Designing a nanobody against a DUF2292 protein

The target was a DUF2292 domain-containing protein from Pectinatus, and the sequence used may represent just one domain.

Target sequence: MVNGKNAAALSKINSSAMKIIKKLLREVFHGEITLIVQNSCLIQVERNEKIRLADIAKYDQYAAKAALIDYAPVCRKIQQEFSDLEYGNIVVIIKSGRVVQVERTEKHRFQGFTGMDGEGI

The binder was a 123-residue nanobody (VHH), numbered here sequentially along its chain.

Starting sequence: QVQLVESGGGLVQAGGSLRLSCAASGRTFSINVMGWFRQAPGKERESVAAISWSSGTAHYADSVKGRFTISRDNSKNTVYLQMNSLKPEDTAVYYCAAFARSGDIYNVDSEYWGQGTQVTVSS

Co-folded model of the target and the binder:
């Protein structure tokens, strides 16, 4: 049974925001890209890079290699994790220029109800 | 905005050679990588080769290693693809692409593509 809240909450990351995410995927060699979601909207993108001094010589050669990478699978995974996320984060973890993990943190708010969410479950 | 113009495509027999050129114009100061991609009829576009603008470091798809060489001329804002030992499987429209790095994170146009040049390798 499709939960009406899930069906009503399905959403897409707009194309401009997805372009920013793809730009960061190409640029981050070690670190994380965090997508902050509130009210089913992507409201903030955070970039956390770790620059390992032993790897400095690799950064230039990585940029050319990253241009050959097809990020479509990663972008599809990000969109899947976003589509029914009302509040929370999506974290893309990057090691040596490769996405190694996509994590989703879902936040459940506890607030008084006035009948806004009166359907089952 | 960056404009890319490819040239050098054509018809060649298997085993032959072609050299593709791609000239970049416009706001080229932000380009950090240029590359070549190709698309055969009925297939998805695939990467061929890319080169770092600043260092000249190059990377190649496995299918073209040893046969193709990417190079650049920074004074002319031009990238080249020397294609040797051509095979019928190399037949495709070849696209030049440029990838920009910019301090302006709000510049969402970070990929630029040419119109393509046809390469046909006959057996």
């Amino acid at each position: 049974m499709v939960n009406g809240k899930n069906a009503a909450a399905l959403s897409k990351i707009n194309s401009s925001a997805m372009k920013i995410i793809k730009k960061l995927l190409r640029e981050v060699f070690h670190g994380e890209i965090t997508l902050i979601v509130q009210n089913s909207c992507l409201i903030q993108v955070e970039r956390n890079e770790k620059i390992r001094l032993a790897d400095i010589a690799k950064y230039d050669q990585y940029a050319a290699k990253a241009a050959l990478i097809d990020y479509a699978p990663v972008c599809r995974k990000i969109q899947q994790e976003f589509s029914d996320l009302e509040y929370g984060n999506i974290v893309v973890i990057i090691k040596s220029g490769r996405v190694v993990q996509v994590e989703r943190t879902e936040k459940h708010r506890f607030q008084g109800f006035t009948g806004m969410d009166g359907e089952g479950i | 905005q960056v404009q890319l113009v490819e040239s050098g495509g054509g018809l060649v027999q298997a085993g032959g050679s072609l050299r593709l050129s791609c000239a970049a114009s416009g706001r080229t100061f932000s380009i950090n990588v240029m590359g070549w991609f190709r698309q055969a009829p009925g297939k998805e576009r695939e990467s061929v080769a890319a080169i770092s603008w600043s260092s000249g470091t190059a990377h190649y798809a496995d299918s073209v290693k040893g046969r193709f060489t990417i190079s650049r001329d920074n004074s002319k804002n031009t990238v080249y693809l020397q294609m040797n030992s051509l095979k019928p499987e190399d037949t495709a429209v070849y696209y030049c692409a440029a990838f920009a790095r910019s301090g302006d994170i709000y510049n969402v146009d970070s990929e630029y593509w040419g119109q393509g040049t046809q390469v046909t390798v006959s057996s």

The site on the target was mainly helical. One stretch was rich in charged residues, including Lys19, Lys22, Lys23, Arg26 and Glu27. Another ran from Asp60 and Gln61 to a nonpolar patch of Ala63, Ala64, Ala67 and Leu68. A strand contributed Arg47.

All structures and effects described here were computed from predicted models of the interface, and none was measured. Each candidate was made from, and compared with, the best design so far, called the baseline.

1. Ala50Met in CDR2, together with Phe99Tyr in CDR3, was predicted to be deleterious. In the starting binder, Ala50 lay against the target's Ala64 and Leu68, and Phe99 against its Arg26 and Ala67. The candidate could not be placed reliably on the target. A longer side chain or an added hydroxyl may have crowded this patch, but the two effects could not be separated.

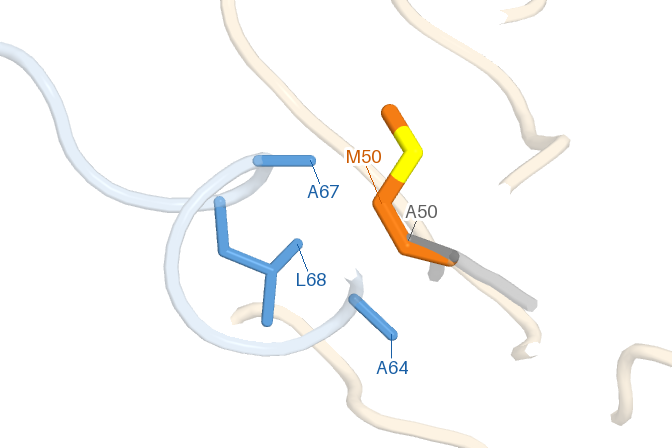
Ala50Met near the target's Ala64, Ala67 and Leu68, with the old side chain gray, the new one orange and target residues blue. Dashes in these pictures mark polar contacts in a single prediction; the text goes by what most predictions agree on, which may be fewer bonds.

2. Ser52Val and Ser54Arg, both in CDR2, gave a better predicted binder, which became the baseline. Both serines had hydrogen-bonded to the target's Asp60. Val52 instead rested against Asp60 and Ala64, while Arg54 found no lasting partner. Elsewhere, the binder's Ser102 gained a backbone hydrogen bond to the target's Glu27. Nonpolar packing at position 52 plausibly outweighed the lost bonds to Asp60, although neither substitution was tested alone.

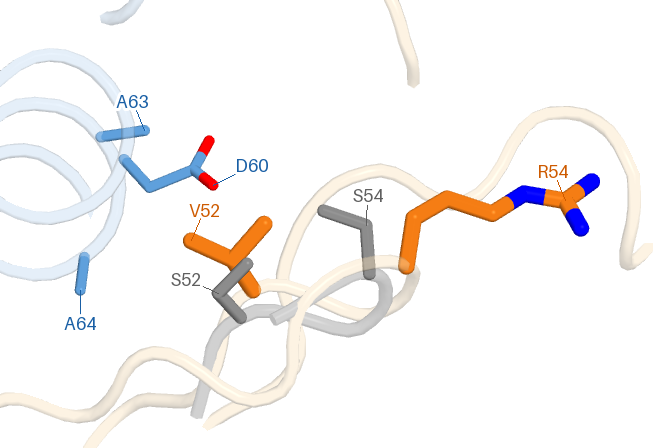
Ser52Val and Ser54Arg with the target's Asp60, Ala63 and Ala64.

3. Ser110Thr in CDR3 was predicted to be neutral. Serine had leaned on the target's Lys23 and hydrogen-bonded to Arg26, whereas threonine only grazed Lys23. The binder's Ser102 also lost its bonds to the target's Glu27, while its Val108 gained contact with the target's Lys19. These shifts did not clearly explain the unchanged result, and Ser110 was kept.

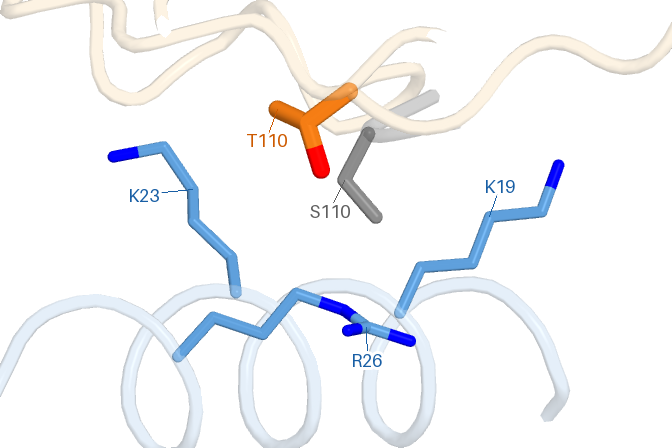
Ser110Thr with the target's Lys19, Lys23 and Arg26.

4. Val52Pro in CDR2 was predicted to impair binding. Proline touched the same target residues as valine, Asp60 and Ala64, but the binder's nearby Thr57 came away from Asp60 and Gln61. Proline restricts the backbone and lacks an amide hydrogen, so it may have reshaped the loop at its neighbors' expense.

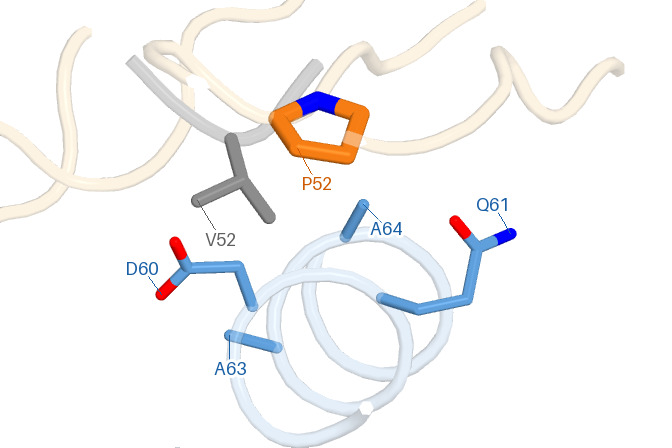
Val52Pro with the target's Asp60, Gln61, Ala63 and Ala64.

5. Glu111Arg in CDR3 produced a poorer predicted binder. Glutamate had formed a salt bridge with the target's Arg26, and arginine put a positive charge beside that same residue. The binder's Phe99 also lost contact with Arg26, and its Ser102 no longer bonded to the target's Glu27. Exchanging attraction for repulsion was the likely cause.

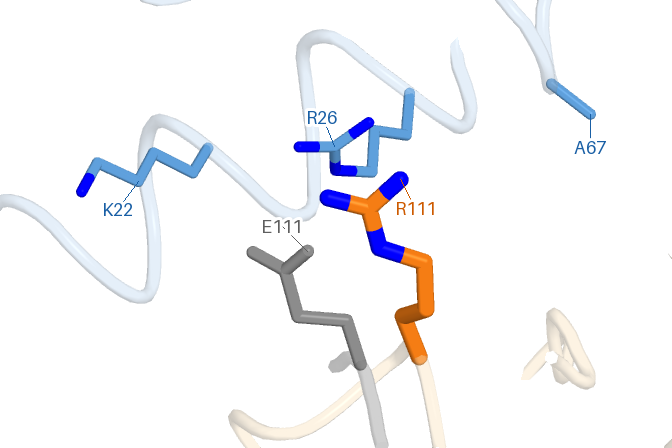
Glu111Arg with the target's Lys22, Arg26 and Ala67.

6. Ser55Asn in CDR2 and Val108Trp in CDR3 were together predicted to be deleterious. Asn55 preserved the hydrogen bond to the target's Asp60, and Trp108, like valine, touched the target's Ile20. The binder's Arg54 even gained a salt bridge with Asp60, but its Ser102 lost the bonds to the target's Glu27. The bulky tryptophan may have disturbed CDR3, though the pairing left the cause open.

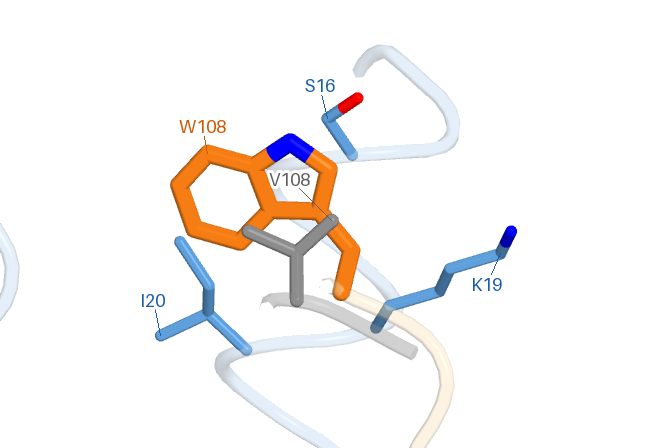
Val108Trp with the target's Ser16, Lys19 and Ile20.

7. Combining Thr57Pro in CDR2 with Ser102Gln in CDR3 was predicted to impair binding. Thr57 had covered the target's Asp60 and Gln61, while proline reached only Asp60. Ser102 had sat against the target's Glu27 and hydrogen-bonded to it through both backbone and side chain, whereas the longer glutamine merely brushed Lys23. Both positions gave up contacts, so either could have been responsible.

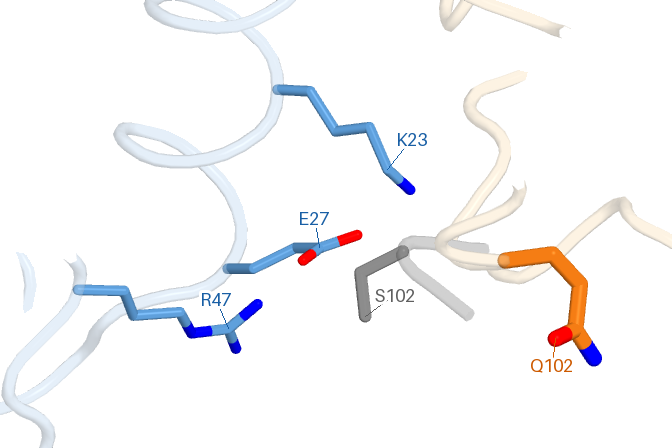
Ser102Gln with the target's Lys23, Glu27 and Arg47.

8. With Glu111Asn in CDR3, the candidate was a poorer predicted binder. The salt bridge to the target's Arg26 gave way to a faint contact, and the binder's Ser102 and Ser110 lost their hold on the target's Glu27 and Lys23, respectively. Asparagine is shorter than glutamate and uncharged. Taken with Glu111Arg, this suggested that the position needed an acid able to reach Arg26, and that avoiding repulsion was not enough.

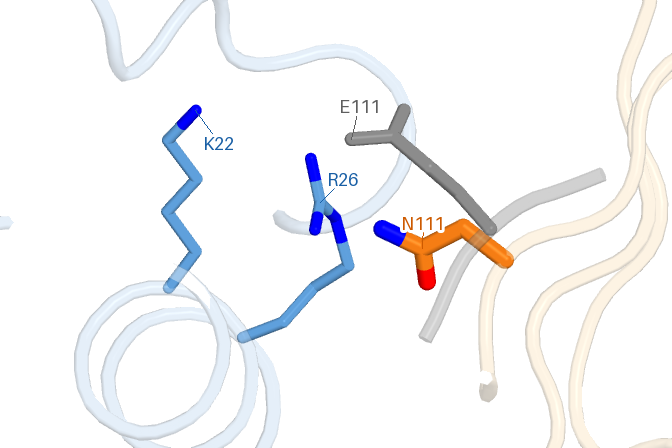
Glu111Asn with the target's Lys22 and Arg26.

9. Ala100Pro in CDR3 was predicted to improve binding and was carried into the baseline. Both alanine and proline made only glancing contact with the target's Lys23 and Glu27, so the changes lay elsewhere. The binder's Ser110 shifted from the target's Lys23 to Lys19 and Lys22, and its Val52 reached the target's Ala63. Meanwhile, its Ser47 lost a hydrogen bond to the target's Leu68 backbone, and its Val108 left the target's Ile20. Proline may have helped by holding CDR3 in a shape suited to the site.

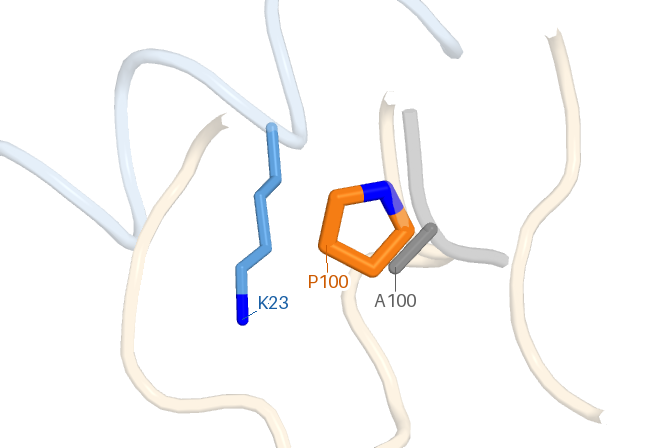
Ala100Pro with the target's Lys23.

10. Phe99Ser in CDR3 was predicted to be strongly deleterious. The phenylalanine ring had rested against the target's Arg26 and Ala67, linking the two helical stretches, and serine held on to neither. The binder's Ser102 also lost its packing against the target's Lys23 and its backbone bond to Glu27. Removing the ring probably left a gap that a small polar side chain could not fill.

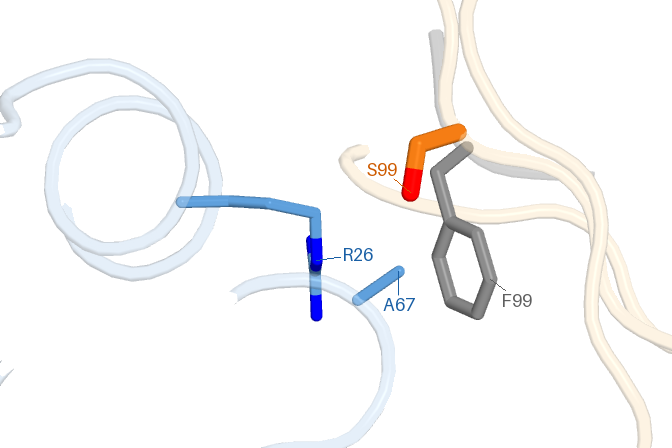
Phe99Ser with the target's Arg26 and Ala67.

11. Ala50Phe in CDR2, paired with Phe99Tyr in CDR3, gave a much poorer predicted binder. No dependable complex emerged to replace the one in which Ala50 met the target's Ala64 and Leu68 and Phe99 met its Arg26 and Ala67. As in candidate 1, crowding was a plausible reason. However, both candidates combined a larger residue at position 50 with Tyr99, so neither showed which change was harmful.

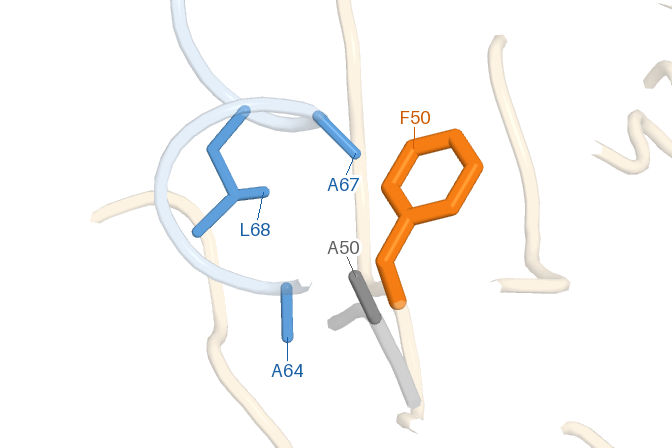
Ala50Phe with the target's Ala64, Ala67 and Leu68.

12. Ser102Arg in CDR3 was predicted to impair binding. In this baseline, serine nestled against the target's Lys23 and Leu24 and hydrogen-bonded to Glu27 and Arg47. Arginine lay against Glu27 and formed a salt bridge with the target's Glu49, but gave up serine's network. The new charge pair apparently could not replace the close fit of a small polar residue, a reading consistent with the Ser102Gln candidate.

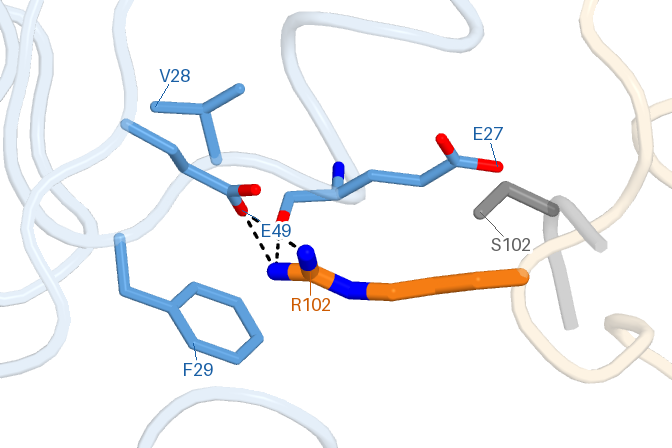
Ser102Arg with the target's Glu27, Val28, Phe29 and Glu49, the old binder laid onto the new pose.

13. Ser110Arg in CDR3 was predicted to impair binding severely. Serine had sat against the target's Lys19 and Lys22, with its backbone hydrogen-bonded to Arg26. Arginine kept no stable contact with the target, and the binder's Ser102 lost its backbone bond to the target's Glu27. A long, positive side chain was probably both too large and wrongly charged for this basic surface, where the small, uncharged threonine had earlier been tolerated.

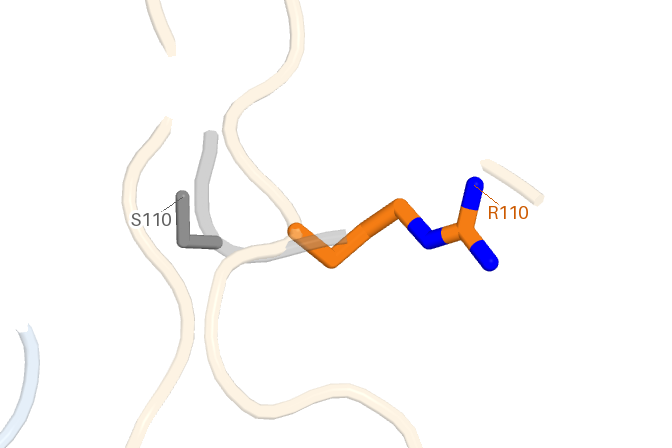
Ser110Arg, with the old binder laid onto the new pose and no target residue close enough to be drawn.

14. Phe99Leu in CDR3 yielded a far poorer predicted binder. Leucine still touched the target's Arg26 and Ala67, yet, as with Phe99Ser, the binder's Val52 left the target's Ala63 and its Ser102 lost the backbone bond to the target's Glu27. Nonpolar character alone therefore seemed insufficient. A flat aromatic ring can lie along an arginine side chain, and its size and shape may have kept the surrounding loops in place.

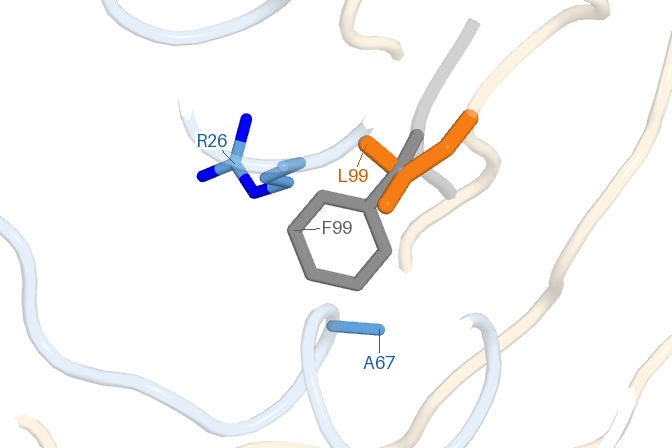
Phe99Leu with the target's Arg26 and Ala67.

15. Ser55Ala in CDR2 with Ser110Val in CDR3 was predicted to be highly deleterious. Ala55 still touched the target's Asp60 but had no hydroxyl to bond with it. Val110 kept the backbone bond to the target's Arg26 and the contact with Lys19, while trading Lys22 for Lys23. The binder's Asp109 also lost its salt bridge with Lys19. Removing hydroxyls beside charged target residues may have been costly at either position or at both.

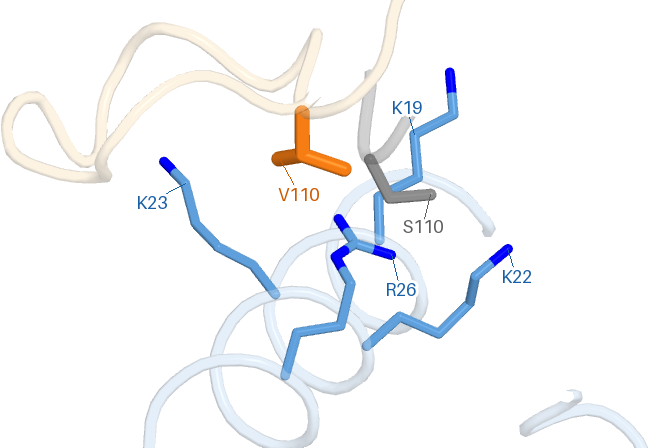
Ser110Val with the target's Lys19, Lys22, Lys23 and Arg26.

16. Trp53Leu in CDR2 and Val108Thr in CDR3 were jointly predicted to be beneficial, and both entered the baseline. Neither tryptophan nor leucine at position 53 made a persistent contact, and Thr108, like valine, only skimmed the target's Lys19 and Lys23. The contacts did not explain the gain, and neither substitution could be credited alone.

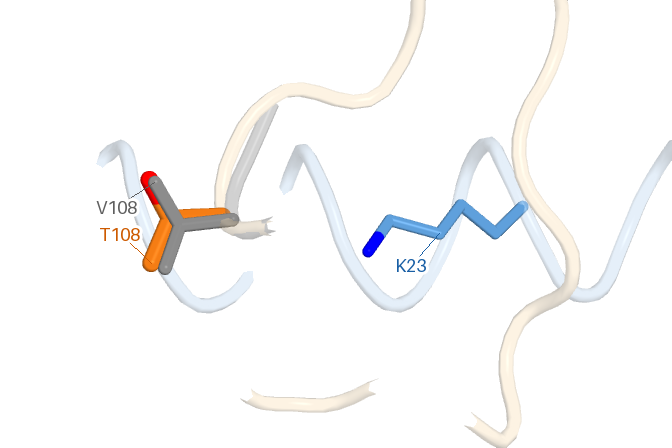
Val108Thr with the target's Lys23.

Candidate 16 was the best design overall. It carried Ser52Val, Trp53Leu, Ser54Arg, Ala100Pro and Val108Thr, and was a far better predicted binder than the starting nanobody, with a confidently modelled interface.

Final sequence: QVQLVESGGGLVQAGGSLRLSCAASGRTFSINVMGWFRQAPGKERESVAAIVLRSGTAHYADSVKGRFTISRDNSKNTVYLQMNSLKPEDTAVYYCAAFPRSGDIYNTDSEYWGQGTQVTVSS

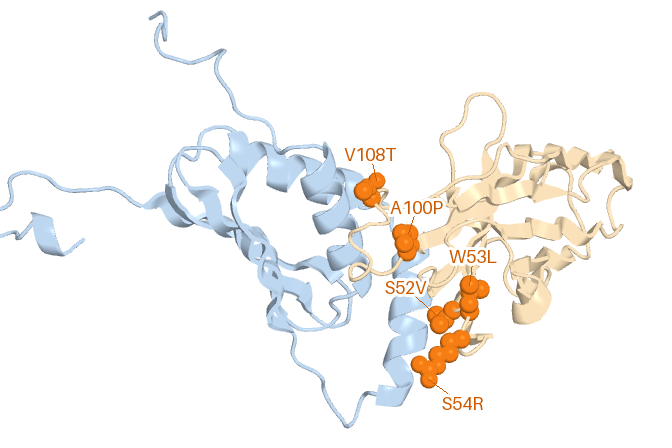
The whole final complex, with the target pale blue, the binder pale orange and side chains that differ from the start as orange spheres.

Against the target's charged stretch, the predictions favored a CDR3 with phenylalanine at position 99, spanning Arg26 and Ala67, and glutamate at 111, paired with Arg26. They favored a small polar residue at 102, where serine bonded to the target's Glu27 and Arg47, and a small hydroxyl-bearing one at 110. Proline at 100 probably supported the loop's shape. The binder's Asp109 added a salt bridge to the target's Lys19, though it was never varied.

Against the other stretch, the favored design placed Ala50 and Val52 on the target's alanine-rich patch, with Ser55 and Thr57 at the target's Asp60. The evidence for small residues at 50 and a hydrogen-bonding side chain at 55 came only from paired substitutions. The binder's Val33, Phe37, Ser47 and His59 completed this side of the interface without being tested.

The predictions disfavored losing the ring at binder position 99 or the acid at 111, lengthening the side chain at 102, and putting proline at 52. They also disfavored positive charge at 110 or 111, facing the target's lysines and Arg26. A new salt bridge was no guarantee of better predicted binding when the close fit of CDR3 was lost along the way.